Designing a minibinder against an ArnR1-like winged helix-turn-helix protein

The target is an ArnR1-like winged helix-turn-helix domain-containing protein from Nitrososphaerota. The site is a largely helical surface, hydrophobic in the middle and polar at the rim. All structures and binding outcomes here are computer predictions, not measurements.

Target sequence: MKYRSRTDIFASILQSANNPKGVGITTIMYKSFLSHYQLKKYLSIMLENDLIKLEAEEHLYKITEKGLRFLQLFSNINELIDTTKEYNI

Starting binder, 66 residues: NEEEEEEEKEIIMRSLEKKLERLSIEKGSGDSFIIELVYDQFEDLSAEEVAQIAERVLEQFEKALQ

Structure prediction before any mutation:
């Protein structure tokens, strides 16, 4: 069994919310495999730190520029790790 | 020797953390989540693997903060 770190969960939420029109909380829940209680806890932290924003009128979440930068770094570092393990450079 | 390897990894990680903190402050990001991300991603790596990619991680940071 693989355990997810907090940064793995942040990345999963951001990937789940990767839609220019925004994404509702139920969709994020299903795509990130989180309970409603767990998701609200992480979203609170991410909203406070500007990784994600809430379009209050439509109740849709969108990735911020800071959130996108975080996700890009997460993905790039994962790729470097995978490449290093394959080639042992 | 596992104790020597863990000590080597810790030295590399602390050096990398210090450089990342400096970059975050200089670029005005101030984002501790980036440091947390590096520690989480490197947790299961050997000292050799960390040594091989630490400088490349710094390059990714510099490019992202342009």
């Amino acid at each position: 069994m693989k355990y997810r770190s907090r940064t793995d969960i942040f990345a999963s939420i951001l990937q789940s919310a990767n839609n220019p029109k925004g994404v509702g909380i139920t969709t994020i829940m299903y795509k990130s495999f989180l309970s409603h209680y767990q998701l609200k806890k992480y979203l609170s932290i991410m909203l406070e730190n500007d990784l994600i924003k809430l379009e209050a009128e439509e109740h849709l979440y969108k990735i911020t520029e800071k959130g996108l930068r975080f996700l890009q770094l997460f993905s790039n570092i994962n790729e470097l790790i995978d490449t290093t393990k394959e080639y042992n450079i | 020797n596992e104790e020597e390897e863990e000590e080597e990894k810790e030295i590399i990680m602390r050096s990398l953390e210090k450089k990342l903190e400096r970059l975050s402050i200089e670029k005005g990001s101030g984002d501790s989540f980036i440091i947390e991300l590096v520690y989480d991603q490197f947790e299961d790596l050997s000292a050799e693997e960390v040594a091989q990619i630490a400088e490349r991680v710094l390059e990714q940071f510099e490019k992202a903060l342009q």

The binder met the target mainly through helices 2 and 3 and their adjoining loops. Each variant was built on the best design so far, the working design, and compared with it.

1. Carrying p.Leu45Phe and p.Glu49Ser, the modelled complex appeared far less stable than the starting one. Binder Leu45, in a loop, had rested on target Ile81, and Glu49, in helix 3, on target Lys85. The variant could not be placed reliably on the target, so the cause remained unclear. Both substitutions were dropped.

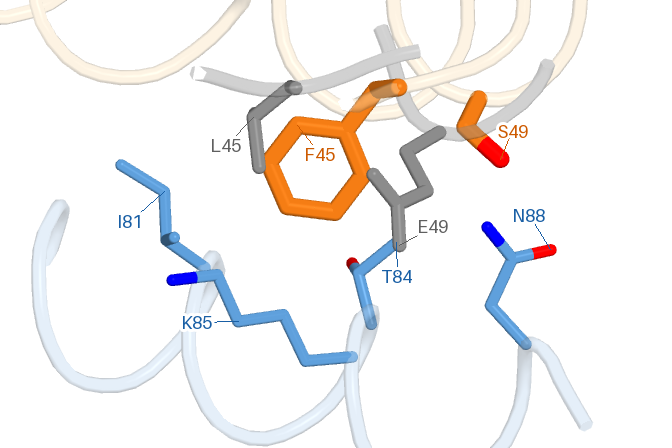
Binder p.Leu45Phe and p.Glu49Ser near target Ile81, Thr84, Lys85 and Asn88, with old side chains gray, new ones orange and target residues blue. Each close-up shows one of several predicted models, with close polar atoms joined by dashes; the text goes by what most predictions agree on, which may be fewer bonds.

2. Relative to the working design, p.Phe33Leu with p.Gln52Glu made the predicted interaction stronger. In helix 2, the smaller Leu33 kept target Asn49 and Phe70, gave up Phe10 and Ile45, and reached Leu51. In helix 3, Glu52 only grazed target Thr84 and lost the glutamine's hydrogen bond to the Ile89 backbone. Leucine may have fitted its hydrophobic patch more comfortably, though neither change was tested alone. Both were kept.

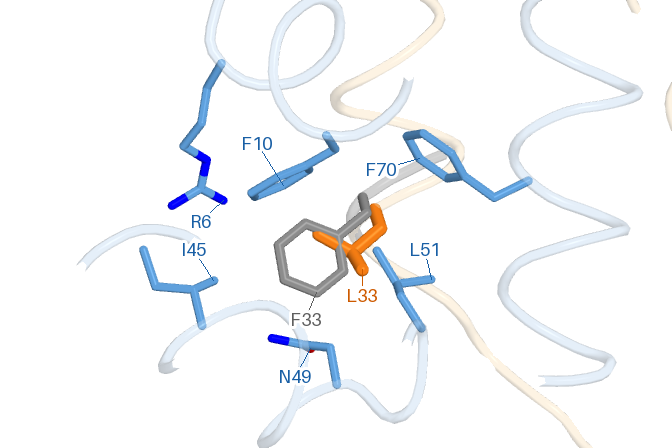
Binder p.Phe33Leu among target Phe10, Ile45, Asn49, Leu51 and Phe70.

3. The predicted grip of the p.Asp31Glu, p.Glu52Gln variant loosened. Asp31, in the loop before helix 2, had formed a salt bridge with target Lys66, whereas Glu31 found no lasting partner. Gln52 settled against target Thr84 and hydrogen-bonded to Asn88, but the lost charge pair may have outweighed this. The variant was set aside.

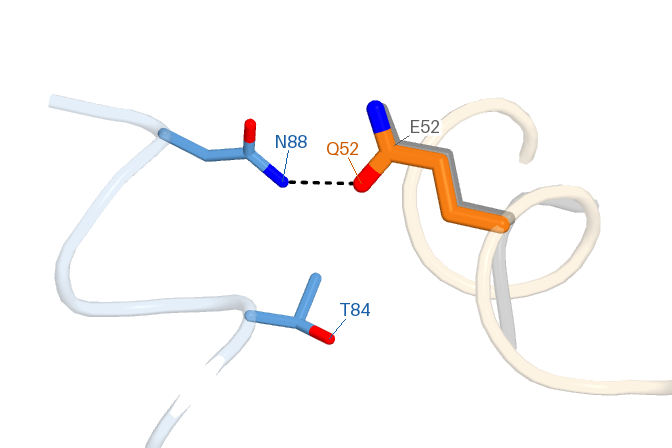
Binder p.Glu52Gln beside target Thr84 and Asn88.

4. Next came p.Asp31Glu, p.Phe42Leu and p.Gln60Glu, and predicted affinity rose. This time Glu31 held the salt bridge and also lay against target Lys66. Leu42, in helix 2, lost the phenylalanine's contact with target Ile81, while Glu60, in helix 3, kept the hydrogen bond to target Asn76 and added packing there. Closer polar contacts plausibly helped, and all three substitutions were carried forward.

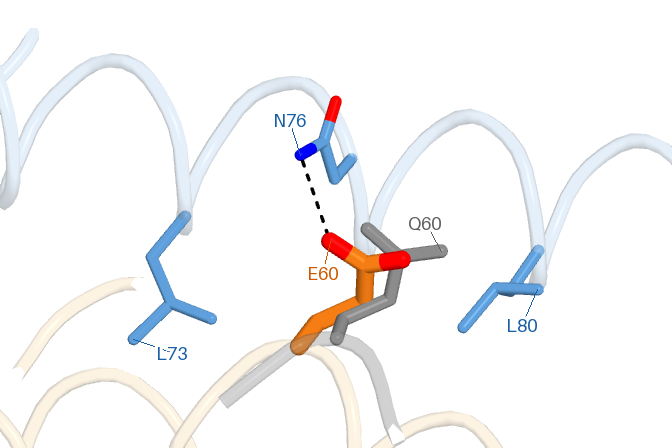
Binder p.Gln60Glu near target Leu73, Asn76 and Leu80.

5. For p.Glu36Asp, p.Asp40Asn and p.Leu65Gln, the model indicated severely impaired binding. In helix 2, Glu36 had paired with target Arg6 and Asp40 had hydrogen-bonded to Thr7; Leu65, in helix 3, had only brushed target Arg69. A shorter acid might fail to reach Arg6, but no trustworthy pose emerged to check this. None was kept.

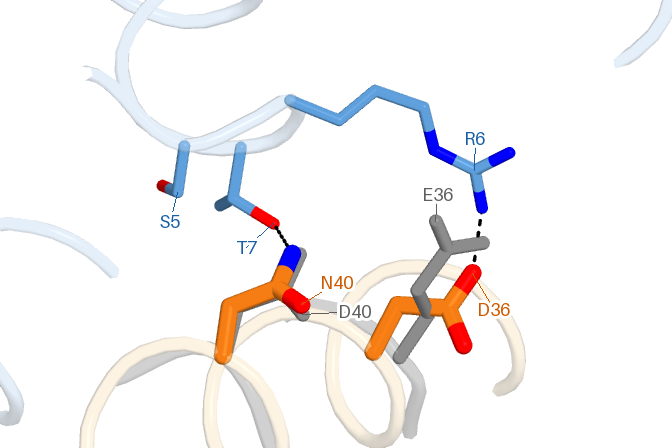
Binder p.Asp40Asn and p.Glu36Asp near target Ser5, Arg6 and Thr7.

6. With p.Glu17Lys and p.Glu48Lys, the modelled complex appeared more stable. Position 17, in helix 1, stayed clear of the target. In helix 3, Lys48 hydrogen-bonded to target Asn88, where the glutamate had had no regular partner. That bond, or reduced negative charge on a very acidic binder, could explain the gain. Both lysines joined the working design.

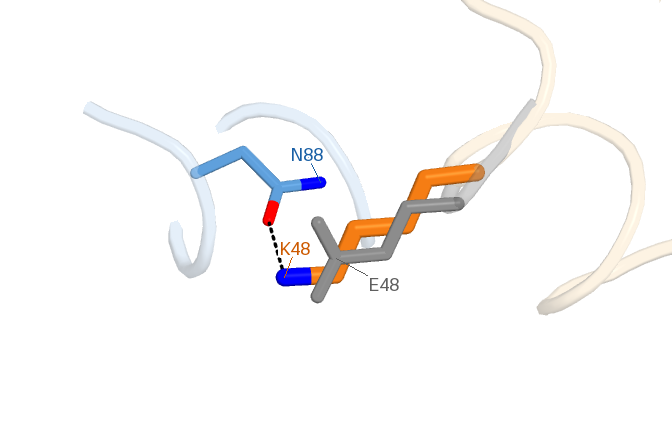
Binder p.Glu48Lys beside target Asn88.

7. Together, p.Tyr39Leu and p.Glu52Gln strengthened the predicted interaction. Position 39, in helix 2, did not engage the target with either side chain. Glu52 had by now bonded to target Thr84, and Gln52 bonded to both Thr84 and Asn88, as suits an amide that can donate and accept hydrogen bonds. Binder Ile34 also gained target Leu51 and Phe74. Both substitutions were kept, although glutamine's share of the gain was uncertain, given its presence in variant 3.

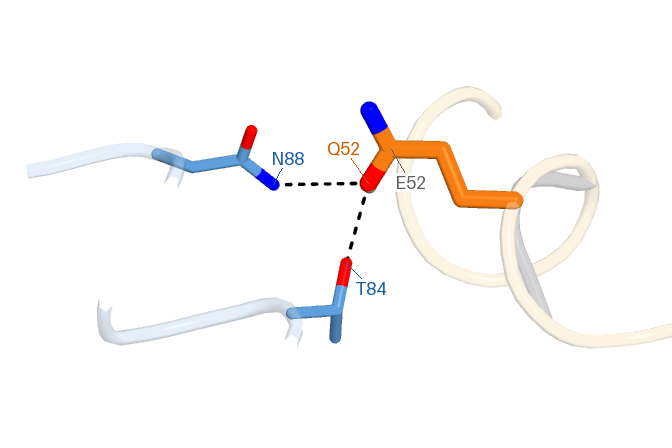
Binder p.Glu52Gln with target Thr84 and Asn88.

8. In the p.Glu31Trp, p.Ile34Met variant, the computed grip slackened. Trp31 lay against target Lys66 but could not replace the salt bridge, and it lost contact with Phe70. Met34, in helix 2, retained target Leu51 and Phe70 but not Phe74. Removing the acid opposite Lys66 seemed the likelier cost. The working design stood.

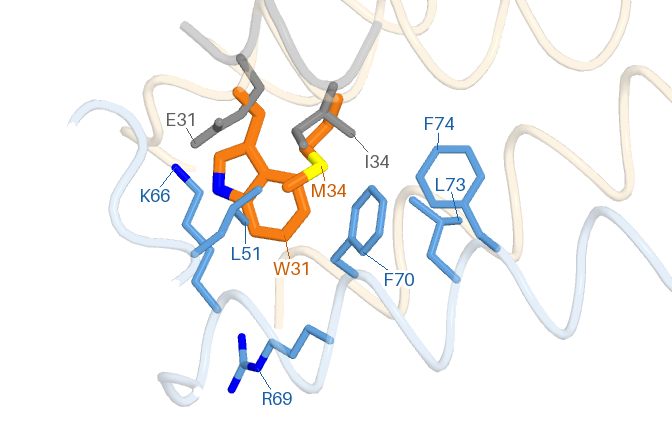
Binder p.Ile34Met and p.Glu31Trp near target Leu51, Lys66, Phe70 and Phe74.

9. Then came p.Arg22Lys and p.Arg56Lys, which left predicted affinity about the same. Position 22, in helix 1, was away from the interface. In helix 3, Lys56 leaned on target Leu80 as the arginine had, presumably because both offer a long aliphatic stem. Neither was adopted.

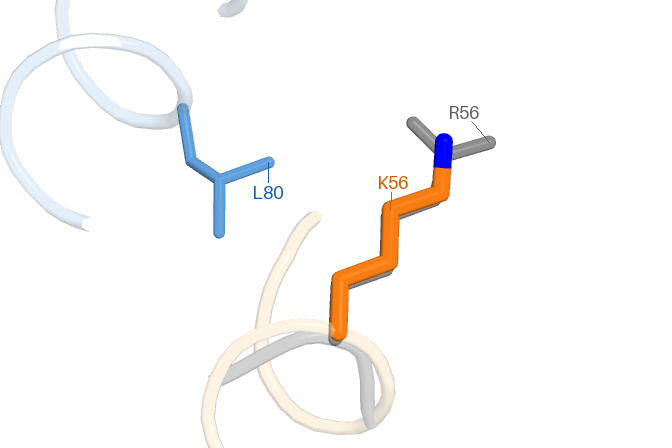
Binder p.Arg56Lys against target Leu80.

10. With p.Glu31Ser and p.Gln41Val, modelled binding was greatly impaired. Ser31 let go of target Lys66 and Phe70. Gln41, in helix 2, had packed against target Thr7, Phe74 and Ile77 while hydrogen-bonding to Asn78 and the Phe74 backbone; the short, nonpolar valine kept only Thr7. Two polar anchors thus vanished together, probably explaining the size of the drop. Both changes were discarded.

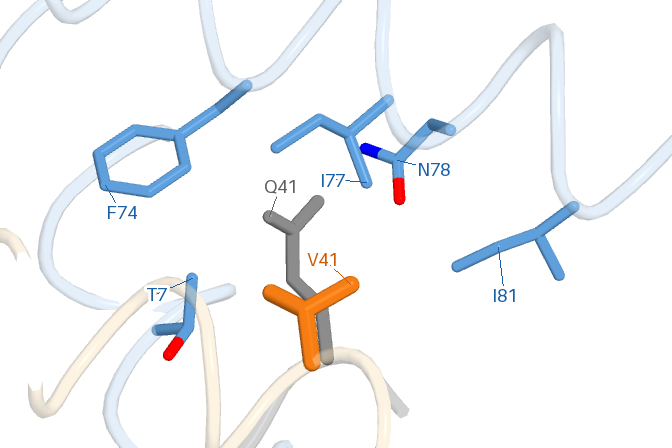
Binder p.Gln41Val near target Thr7, Phe74, Ile77 and Asn78.

11. Bearing p.Ile34Leu and p.Asp40Ala, the predicted complex appeared about as stable as the working design's. Leu34 kept target Phe70 but lost Leu51 and Phe74, while binder Glu49 regained a salt bridge to target Lys85, perhaps compensating. Asp40 had by then only skimmed target Arg6 and Thr7, so alanine probably gave up little. The working design was unchanged.

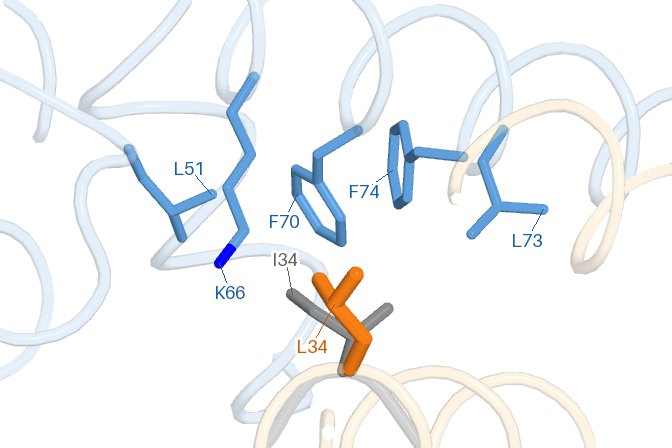
Binder p.Ile34Leu near target Leu51, Phe70 and Phe74.

12. The pair p.Ile53Phe and p.Leu65Pro made the predicted interaction much weaker. In helix 3, Phe53 added target Ile81 to the isoleucine's contacts with Leu80 and Thr84, while Pro65 lost a faint contact with Phe70. Binder Glu31 switched from target Lys66 to Arg69, and binder Lys27 came unfavorably close to that same arginine. The bulky ring or the helix-breaking proline may have shifted the binder. Neither was retained.

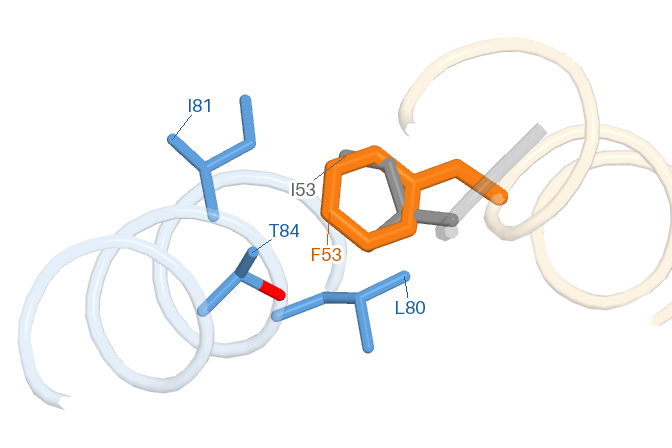
Binder p.Ile53Phe against target Leu80, Ile81 and Thr84.

13. With p.Glu7Lys, p.Arg14Lys and p.Arg56Lys, the predicted grip neither tightened nor loosened appreciably. Positions 7 and 14, in helix 1, stayed off the target, and Lys56 again preserved the contact with target Leu80. These changes were not carried forward.

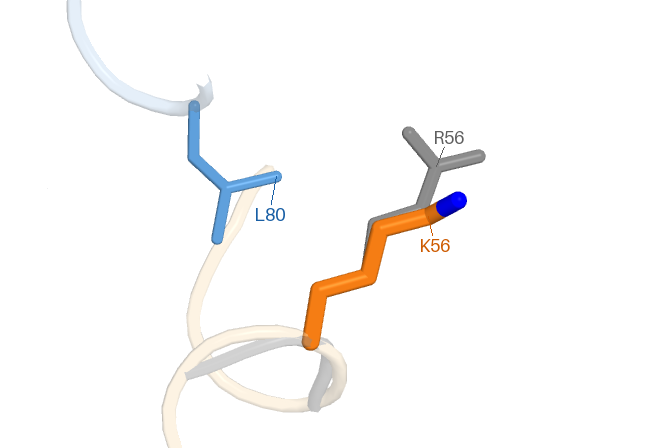
Binder p.Arg56Lys alongside target Leu80.

14. Next were p.Leu33Gln and p.Asp40Gly, and predicted affinity fell. Gln33 kept target Ile45 and hydrogen-bonded to Asn49 but lost Phe10. Gly40 made no lasting contact, and binder Glu36 lost its salt bridge to target Arg6. Since alanine had been tolerated at 40, the likely culprits were a polar group in a hydrophobic patch or glycine's destabilizing effect on helix 2. The variant was dropped.

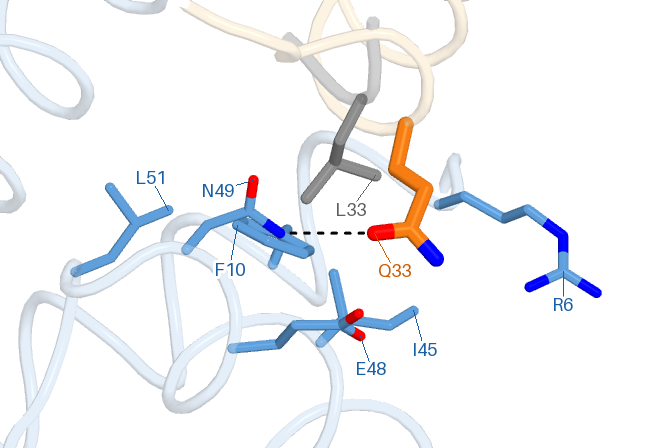
Binder p.Leu33Gln among target Phe10, Ile45 and Asn49.

15. For p.Ile34Tyr, p.Gln41Gly and p.Glu49Lys, the prediction was much poorer binding. Tyr34 kept target Phe70 but traded Leu51 and Phe74 for Lys66, bonding to its backbone. Lys49, replacing a glutamate that had rested on target Thr84, bonded to the backbone at Ile81 and Thr84. Gly41 lost the glutamine's hydrogen bonds and nearly all its packing, which echoed variant 10 and may have dominated. None was kept.

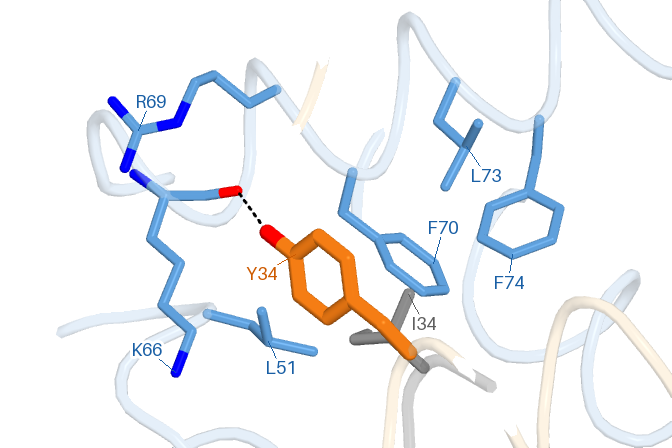
Binder p.Ile34Tyr near target Leu51, Lys66, Phe70 and Phe74.

16. Carrying p.Phe61His and p.Gln66Leu, the modelled complex appeared less stable. His61, in helix 3, only brushed target Leu73, as the phenylalanine had, and the terminal Leu66 lost a faint contact with target Arg69. These local changes hardly explained the result, although binder Leu33 also lost target Phe10, and Ile34 lost Phe74. Both substitutions were set aside.

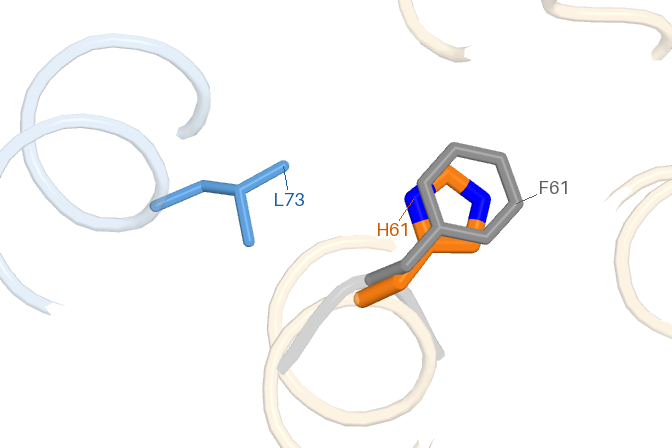
Binder p.Phe61His beside target Leu73.

The best design was therefore variant 7, predicted to bind far better than the start, with a confidently modelled interface. It carried p.Glu17Lys, p.Asp31Glu, p.Phe33Leu, p.Tyr39Leu, p.Phe42Leu, p.Glu48Lys and p.Gln60Glu, with Gln52 restored.

Final binder: NEEEEEEEKEIIMRSLKKKLERLSIEKGSGESLIIELVLDQLEDLSAKEVAQIAERVLEEFEKALQ

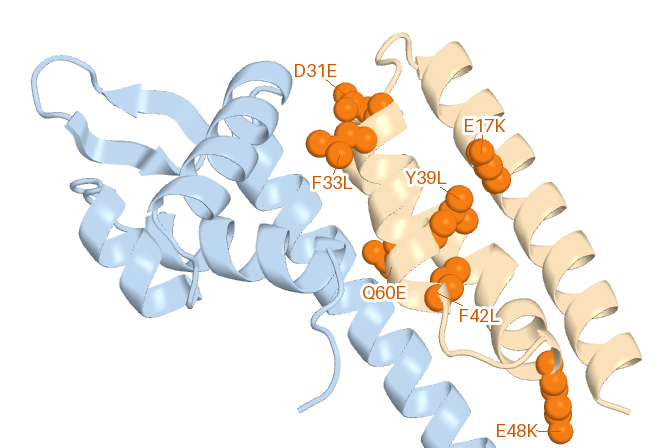
The whole final complex, with the target pale blue, the binder pale orange and side chains that differ from the start as orange spheres.

For this target, the predictions favored an aliphatic core: binder Leu33 against target Phe10 and Ile45, Ile34 (or leucine) against Phe70, Leu37 against Phe10 and Phe74, Val38 against Ile77, Leu42 and Leu45 against Ile81, and Ile53 against Leu80 and Thr84. Around it they favored acids at binder 31 and 36, facing target Lys66 and Arg6; glutamine at 41, bonding to Asn78 and the Phe74 backbone; glutamine at 52, bonding to Thr84 and Asn88; and glutamate at 60, facing Asn76. Binder 56 accepted either arginine or lysine.

The predictions argued against removing the acid at binder 31 or shrinking Gln41 and, more tentatively, against larger aromatics at 34, 45 or 53, a polar residue at 33, and glycine or proline in the interface helices. Because substitutions were always made in groups, these single-position preferences remain inferences.